Designing a minibinder for a fungal ABM domain

The starting design is a 72-residue minibinder that lays two helices against an ABM domain-containing protein from Pleosporales.

Target: MPSKPGAIVTVLYRRTSDLTFNAAYYLSTHIPLFTEKWTPHGLLGATLCEATADSEFAYTVVTEWKDAEGFSTAMKDEQESKIIMNDVPNFTSGAPIFVVGKILSKNTAEKI

Starting design: QFKTLKEAEAYQDKTFKKFMKMLNAVGSEEAGAIIQSFWDFMYDFQIEYRKLIKKLMKAYGVKDPKELKKLQ

Modelled complex:
Amino acid sequence: MPSKPGAIVTVLYRRTSDLTFNAAYYLSTHIPLFTEKWTPHGLLGATLCEATADSEFAYTVVTEWKDAEGFSTAMKDEQESKIIMNDVPNFTSGAPIFVVGKILSKNTAEKI
Amino acid sequence: QFKTLKEAEAYQDKTFKKFMKMLNAVGSEEAGAIIQSFWDFMYDFQIEYRKLIKKLMKAYGVKDPKELKKLQ
């Protein structure tokens, strides 16, 4: 079976007047860190976006997972979770907000 | 709130185990609020833990966090 995602875990960083976010660190260090730990649990990809200035959220991360159970299982690994979570203050002053979504449908635009 | 690194780390471990027990008691569709609370705790703890390290380094006159663990 192809590795199509069954879940999207969206990570949000709320825009506040004192938010800091080091995108270079996130790309060079944090993404490789959680990719190594979470790929065995079904992580398929991660996309970091800087939101437009008028958005309530300054940065978003869309992560694709084989299924929501994989993400839940990843969270239950004490050693891996501590490693990943302890890294968060190294790139941001704001705690991440998580939205776990089961994919109901995906529609892809073709050559238009 | 914590006076030593050992005290802080013990609190983190106890709280971490509490969240793992809660997560193991539910399925993936019911886990979202627990996971959010877990990340909120871990982030806030790391902020306070790093503040404690700085406070203790100043109090003991050391510049390397590894030296604090030898003193605790």
């Amino acid at each position: 079976m192809p590795s199509k995602p069954g879940a999207i875990v969206t990570v949000l960083y709320r825009r506040t007047s004192d938010l800091t976010f080091n995108a270079a660190y996130y790309l060079s260090t944090h993404i490789p860190l959680f990719t190594e730990k979470w790929t065995p649990h079904g992580l398929l990809g991660a996309t970091l976006c800087e939101a437009t200035a008028d958005s309530e959220f300054a940065y978003t991360v869309v992560t694709e997972w084989k299924d929501a159970e994989g993400f839940s299982t990843a969270m239950k690994d004490e050693q891996e979770s501590k490693i990943i979570m302890n890294d968060v203050p190294n790139f941001t002053s704001g705690a991440p907000i998580f939205v776990v979504g089961k994919i109901l449908s995906k529609n892809t635009a073709e050559k238009i | 709130q914590f006076k030593t690194l050992k005290e802080a780390e013990a609190y983190q471990d106890k709280t971490f185990k509490k969240f793992m027990k809660m997560l193991n008691a539910v399925g993936s569709e019911e886990a979202g609020a627990i996971i959010q609370s877990f990340w909120d705790f871990m982030y806030d703890f790391q902020i306070e833990y790093r503040k404690l390290i700085k406070k203790l380094m100043k109090a003991y006159g050391v510049k390397d966090p590894k030296e604090l663990k030898k003193l605790q």

The binder's first helix runs along target residues K76 to K82. Its second helix reaches from the target's A68 and E69, across M75, M85 and a strand carrying F98, to P89 and the loop beyond. All structures and outcomes here are computed predictions about the interface, not measurements. Each step changes the baseline, meaning the best design so far, and every change is to a binder residue.

What does Y43L, in the second helix, do to the starting design?

Prediction: a large loss. Y43 lies against the target's V88, P89 and S93 to A95 and hydrogen bonds to the loop's backbone. With leucine, no reliable pose emerges, perhaps because it cannot cover the same surface as a ring.

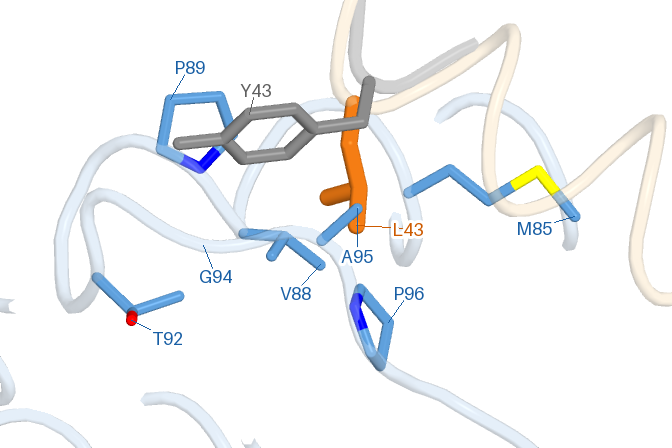
Y43L laid onto the earlier pose near target V88, P89 and G94, with the old side chain gray, the new one orange and target residues blue. In every panel, a dashed line is a polar contact in that particular model; the discussion ignores those that don't recur across predictions.

How does a larger ring fare in the first helix, with F16W?

Prediction: the variant binds far more weakly. F16 rests on the target's E78, S81 and K82. The tryptophan version cannot be placed with confidence, which suggests too little room for it.

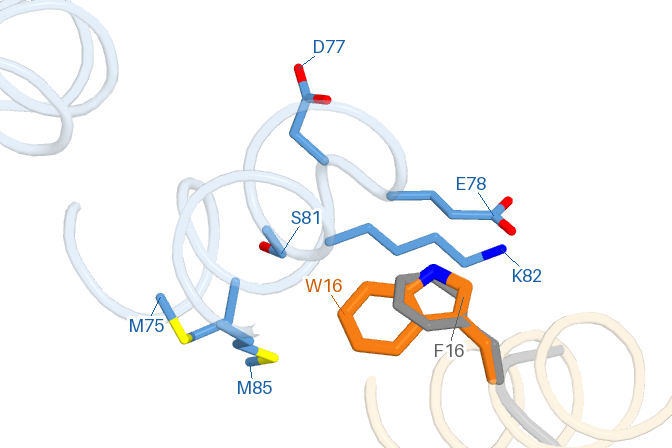
F16W beside target E78, S81 and K82.

What follows from making a branched side chain aromatic, with I47F?

Prediction: strongly deleterious. Both residues touch the target's P89, but binder Y43 loses its contact with P89 and its hydrogen bond to T92, and binder F16 leaves K82. The new ring may crowd its neighbour one turn away.

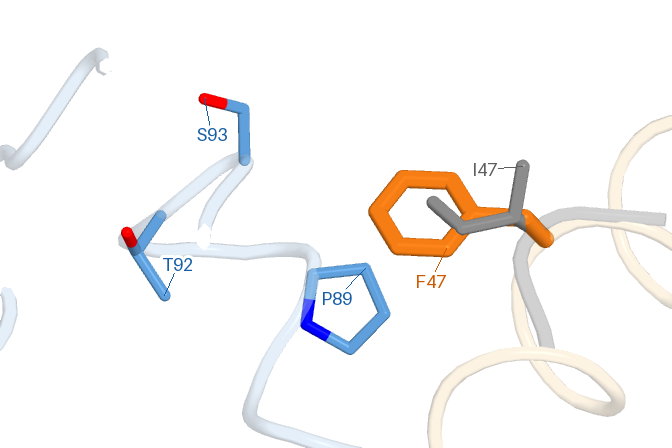
I47F near target P89, T92 and S93.

What happens when F41E puts a charge in the second helix?

Prediction: affinity increases. Neither residue has a lasting contact with the target. Elsewhere, binder F16 gains the target's M85 while binder W39 loses W38, which does not clearly explain the gain. F41E joins the baseline.

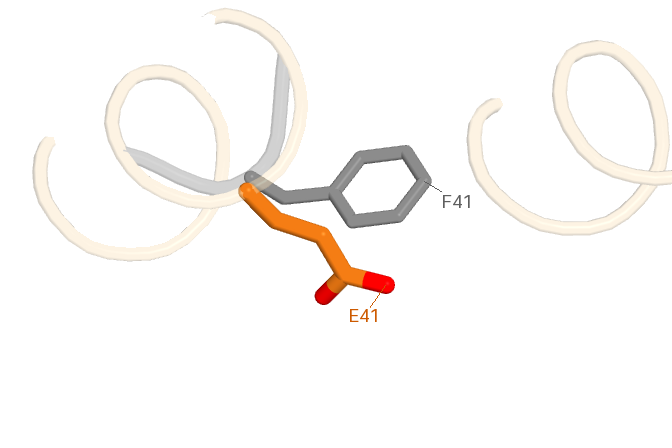
F41E, with no target residue close enough to be drawn.

Where does E29V+M42Q leave the design?

Prediction: it scores below the baseline. Valine gives up E29's salt bridge to the target's K102, while glutamine still touches M85 but is more polar than methionine. Either could be responsible, and new contacts from the first helix to M75 and K76 do not compensate.

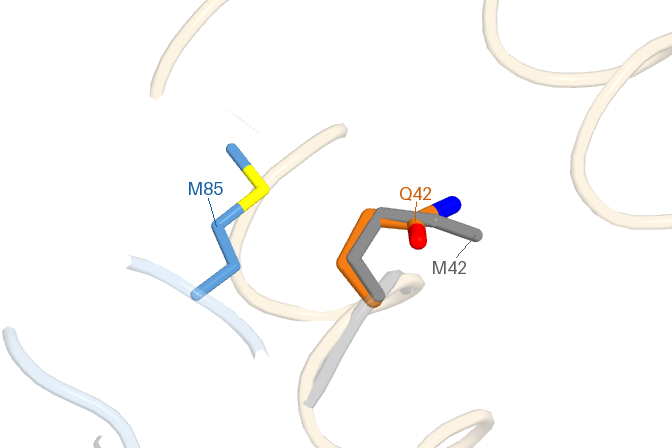
M42Q beside target M85.

How does L23F, late in the first helix, compare?

Prediction: affinity decreases. Phenylalanine sits on the target's K76 as leucine does. Other contacts come and go, with binder S28 losing its hold on E69 and binder F16 leaving M85, so the extra bulk may shift the helices.

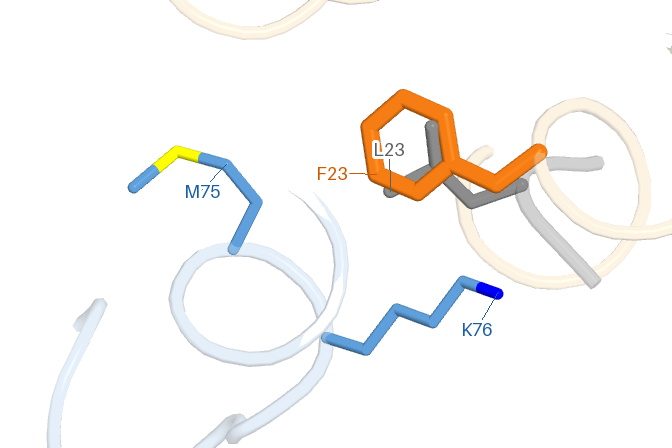
L23F beside target M75 and K76.

What about I35L, which swaps one isomer for another?

Prediction: a large loss. Both side chains meet the target's F71 and M75. Binder K17 gains a salt bridge to E78, but binder S28 loses its hydrogen bond to E69 and binder I47 leaves P89. Isoleucine's branching may help seat the helix, though these contacts hardly explain so large an effect.

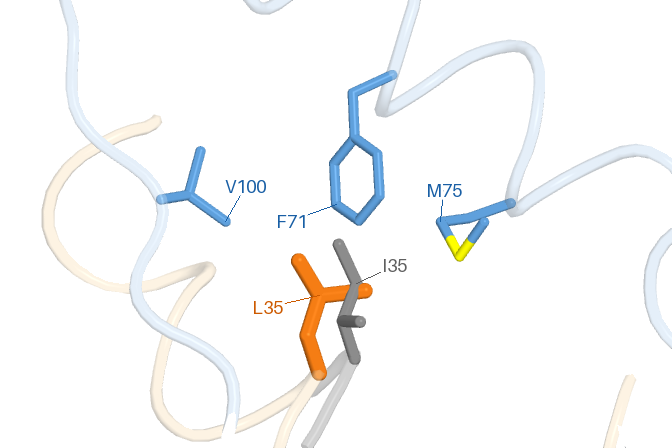
I35L among target F71, M75 and V100.

What comes of changing both helices with F16K+Q46F?

Prediction: the pair scores far below the baseline. The target's E78, S81, K82 and M85 support F16, and N86 supports Q46, but the variant has no dependable pose. Lysine could be repelled by K82, or the ring could suit polar N86 poorly; this step cannot separate them.

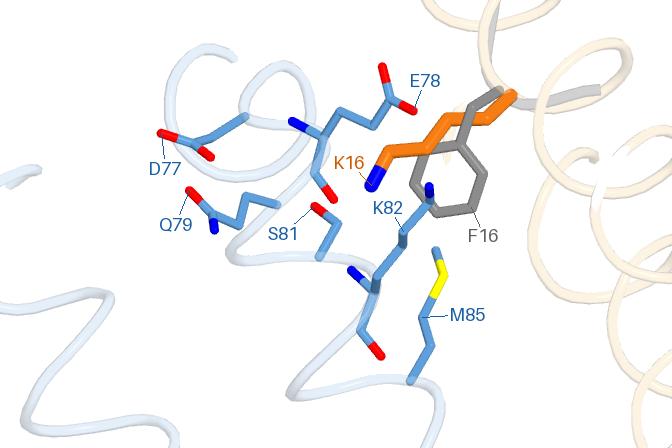
F16K laid onto the earlier pose near target E78, S81, K82 and M85.

How do two conservative changes, I47L+R50K, work out?

Prediction: affinity falls sharply. Leucine loses isoleucine's contact with the target's P89. R50 lies on P89 and hydrogen bonds to N90 and the backbone of N86, whereas lysine bonds only to the backbone of P89. Keeping the charge evidently does not preserve the bonds of arginine's broad tip, although both changes may contribute.

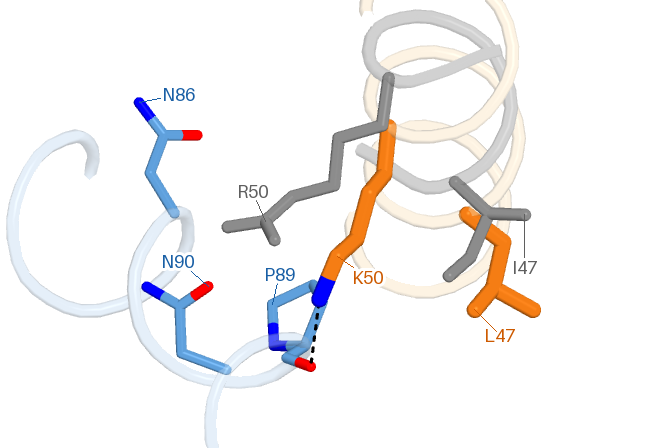
I47L and R50K near target N86, P89 and N90.

What is the effect of Q46M+R50D in the same region?

Prediction: strongly deleterious. Q46 and R50 both engage the target's N86, and without them the model finds no trustworthy placement. Short, acidic aspartate is unlikely to replace arginine as a hydrogen bond donor, but the methionine may also matter.

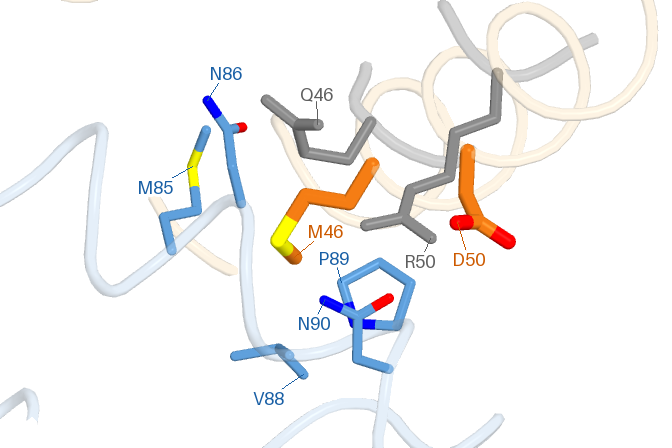
Q46M and R50D near target N86, P89 and N90.

What does Q12E+Y43F do?

Prediction: the design binds more tightly. Glutamate keeps glutamine's contact with the target's K82 and adds a salt bridge. Phenylalanine gives up the hydrogen bonds to T92 and S93 yet still covers V88, P89 and S93 to A95, and binder L23 gains M75. Alongside Y43L, this suggests that the ring matters more than its hydroxyl. Neither change can be credited alone, and both enter the baseline.

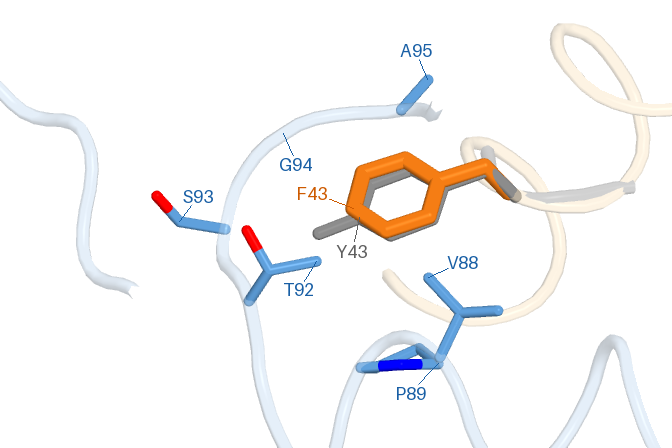
Y43F against target V88, P89 and T92 to A95.

How does a polar residue fare at position 35, with I35Q?

Prediction: a loss. Glutamine keeps the target's M75 but not F71, and binder L23 loses M75. An amide probably suits this oily patch poorly, though leucine's larger loss implies that shape counts as well.

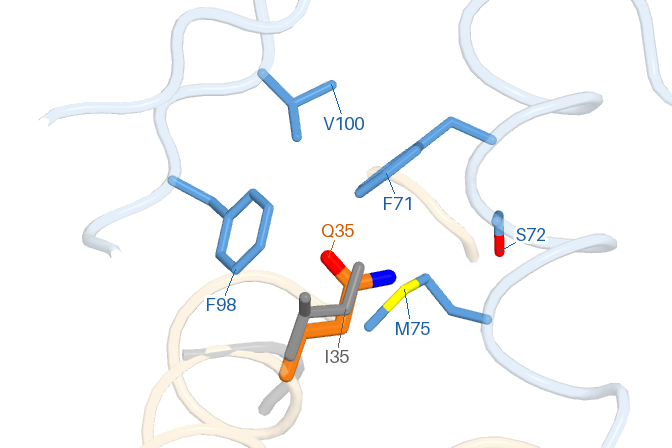
I35Q near target F71, M75 and F98.

What happens when M42W adds bulk midway along the second helix?

Prediction: the variant binds much more weakly. Tryptophan still touches the target's M85, but binder W39, Q46 and I47 lose M75, N86 and P89 respectively. Despite new contacts with K76 and V88, the large ring may wedge the helix away.

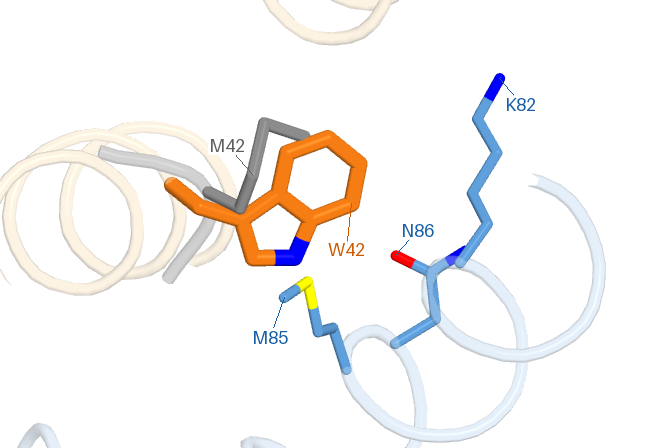
M42W beside target K82, M85 and N86.

And if position 42 shrinks, in M42A+R50K?

Prediction: deleterious. Alanine still meets the target's M85, with less surface to offer. Lysine touches P89 but lacks arginine's hydrogen bonds to N86 and N90, and binder F16 leaves S81. Either change could account for the result.

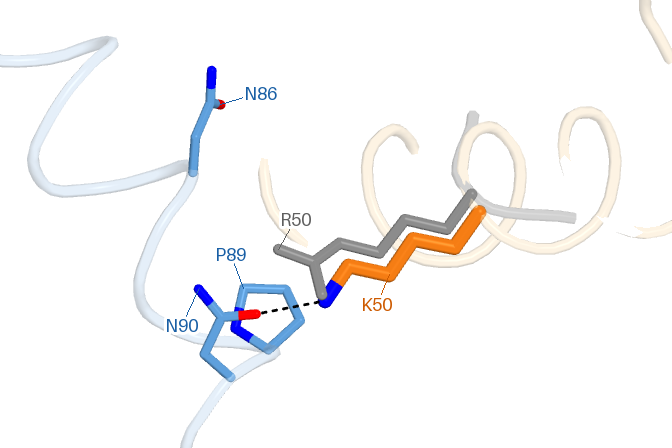
R50K near target N86, P89 and N90.

How does S28Q+Q36L affect the early part of the second helix?

Prediction: a large decrease in affinity. Glutamine at 28 touches the target's E69 but loses serine's hydrogen bond to it and the contact with A68. Leucine at 36 stays on I97 but has no amide to bond with the backbone of P96 and F98. Binder E29's salt bridge to K102 also goes. The lost polar contacts are a plausible shared cause.

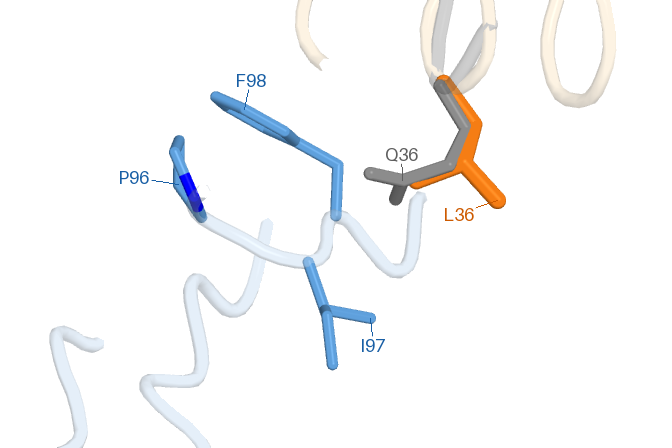
Q36L against target P96, I97 and F98.

What does the nonpolar pair V26I+F38L bring?

Prediction: roughly neutral. Loop position 26 only grazes the target's K76 with either residue, and leucine at 38 keeps the contact with M85. Binder L23 loses M75 and binder I35 loses F71, at little apparent cost. The baseline is unchanged.

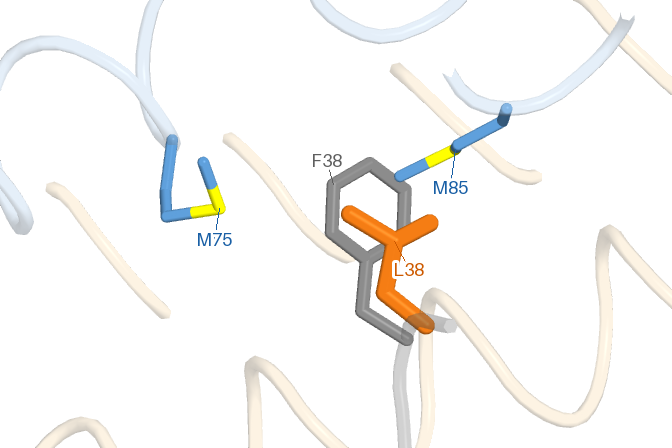
F38L near target M75 and M85.

What is the outcome of F16M+I53V?

Prediction: a gain. Methionine keeps the target's E78 and K82 but gives up S81 and M85. Binder F38 now reaches S81, and binder K17 forms a salt bridge with E78. Position 53 has no persistent target contact with either residue. A flexible, uncharged side chain at 16 may let its neighbours settle, but the valine's share is unknown. Both changes are kept.

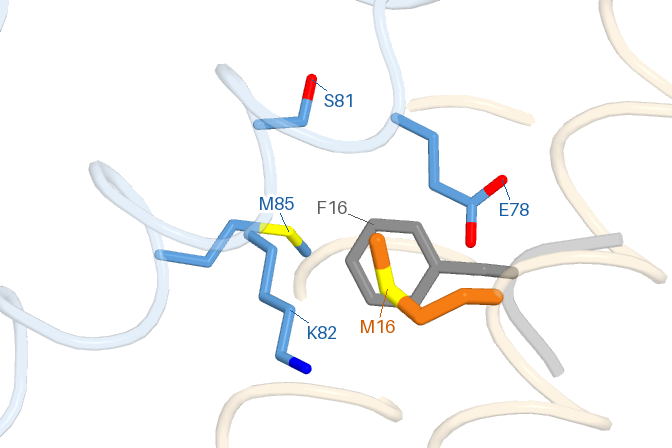
F16M beside target E78, S81, K82 and M85.

The best design carries Q12E+F16M+F41E+Y43F+I53V. It is predicted to bind far more tightly than the start, with a confidently modelled interface.

Final design: QFKTLKEAEAYEDKTMKKFMKMLNAVGSEEAGAIIQSFWDEMFDFQIEYRKLVKKLMKAYGVKDPKELKKLQ

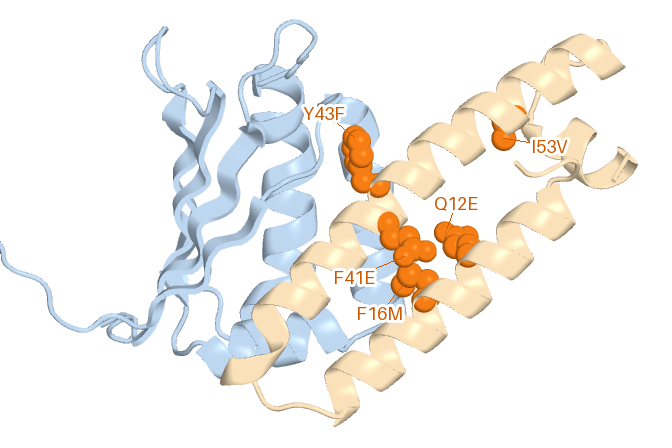
The final complex, with the target pale blue, the binder pale orange and side chains that differ from the start as orange spheres.

The predictions favor a closely fitted nonpolar centre on the binder's second helix: isoleucine at 35 against the target's F71 and M75, methionine at 42 on M85, an aromatic ring at 43 over V88 to A95, and isoleucine at 47 on P89. Binder W39 spans the target's W38, M75, M85 and F98, although no step tests it. Position 38 appears to tolerate leucine.

Around that centre, they favor keeping binder S28, E29, Q36, Q46 and R50, which meet the target's E69, K102, P96 and F98 backbone, N86 and N90, though the evidence comes from paired changes. On the first helix, they favor leucine at 23 and, again in pairs, glutamate at 12 and methionine at 16, both facing the target's K82. Away from the contacts, glutamate is preferred to phenylalanine at 41.

The predictions argue against larger side chains at binder positions 16, 23, 42 and 47, against removing the ring at 43, and against assuming that leucine can stand in for isoleucine or lysine for arginine.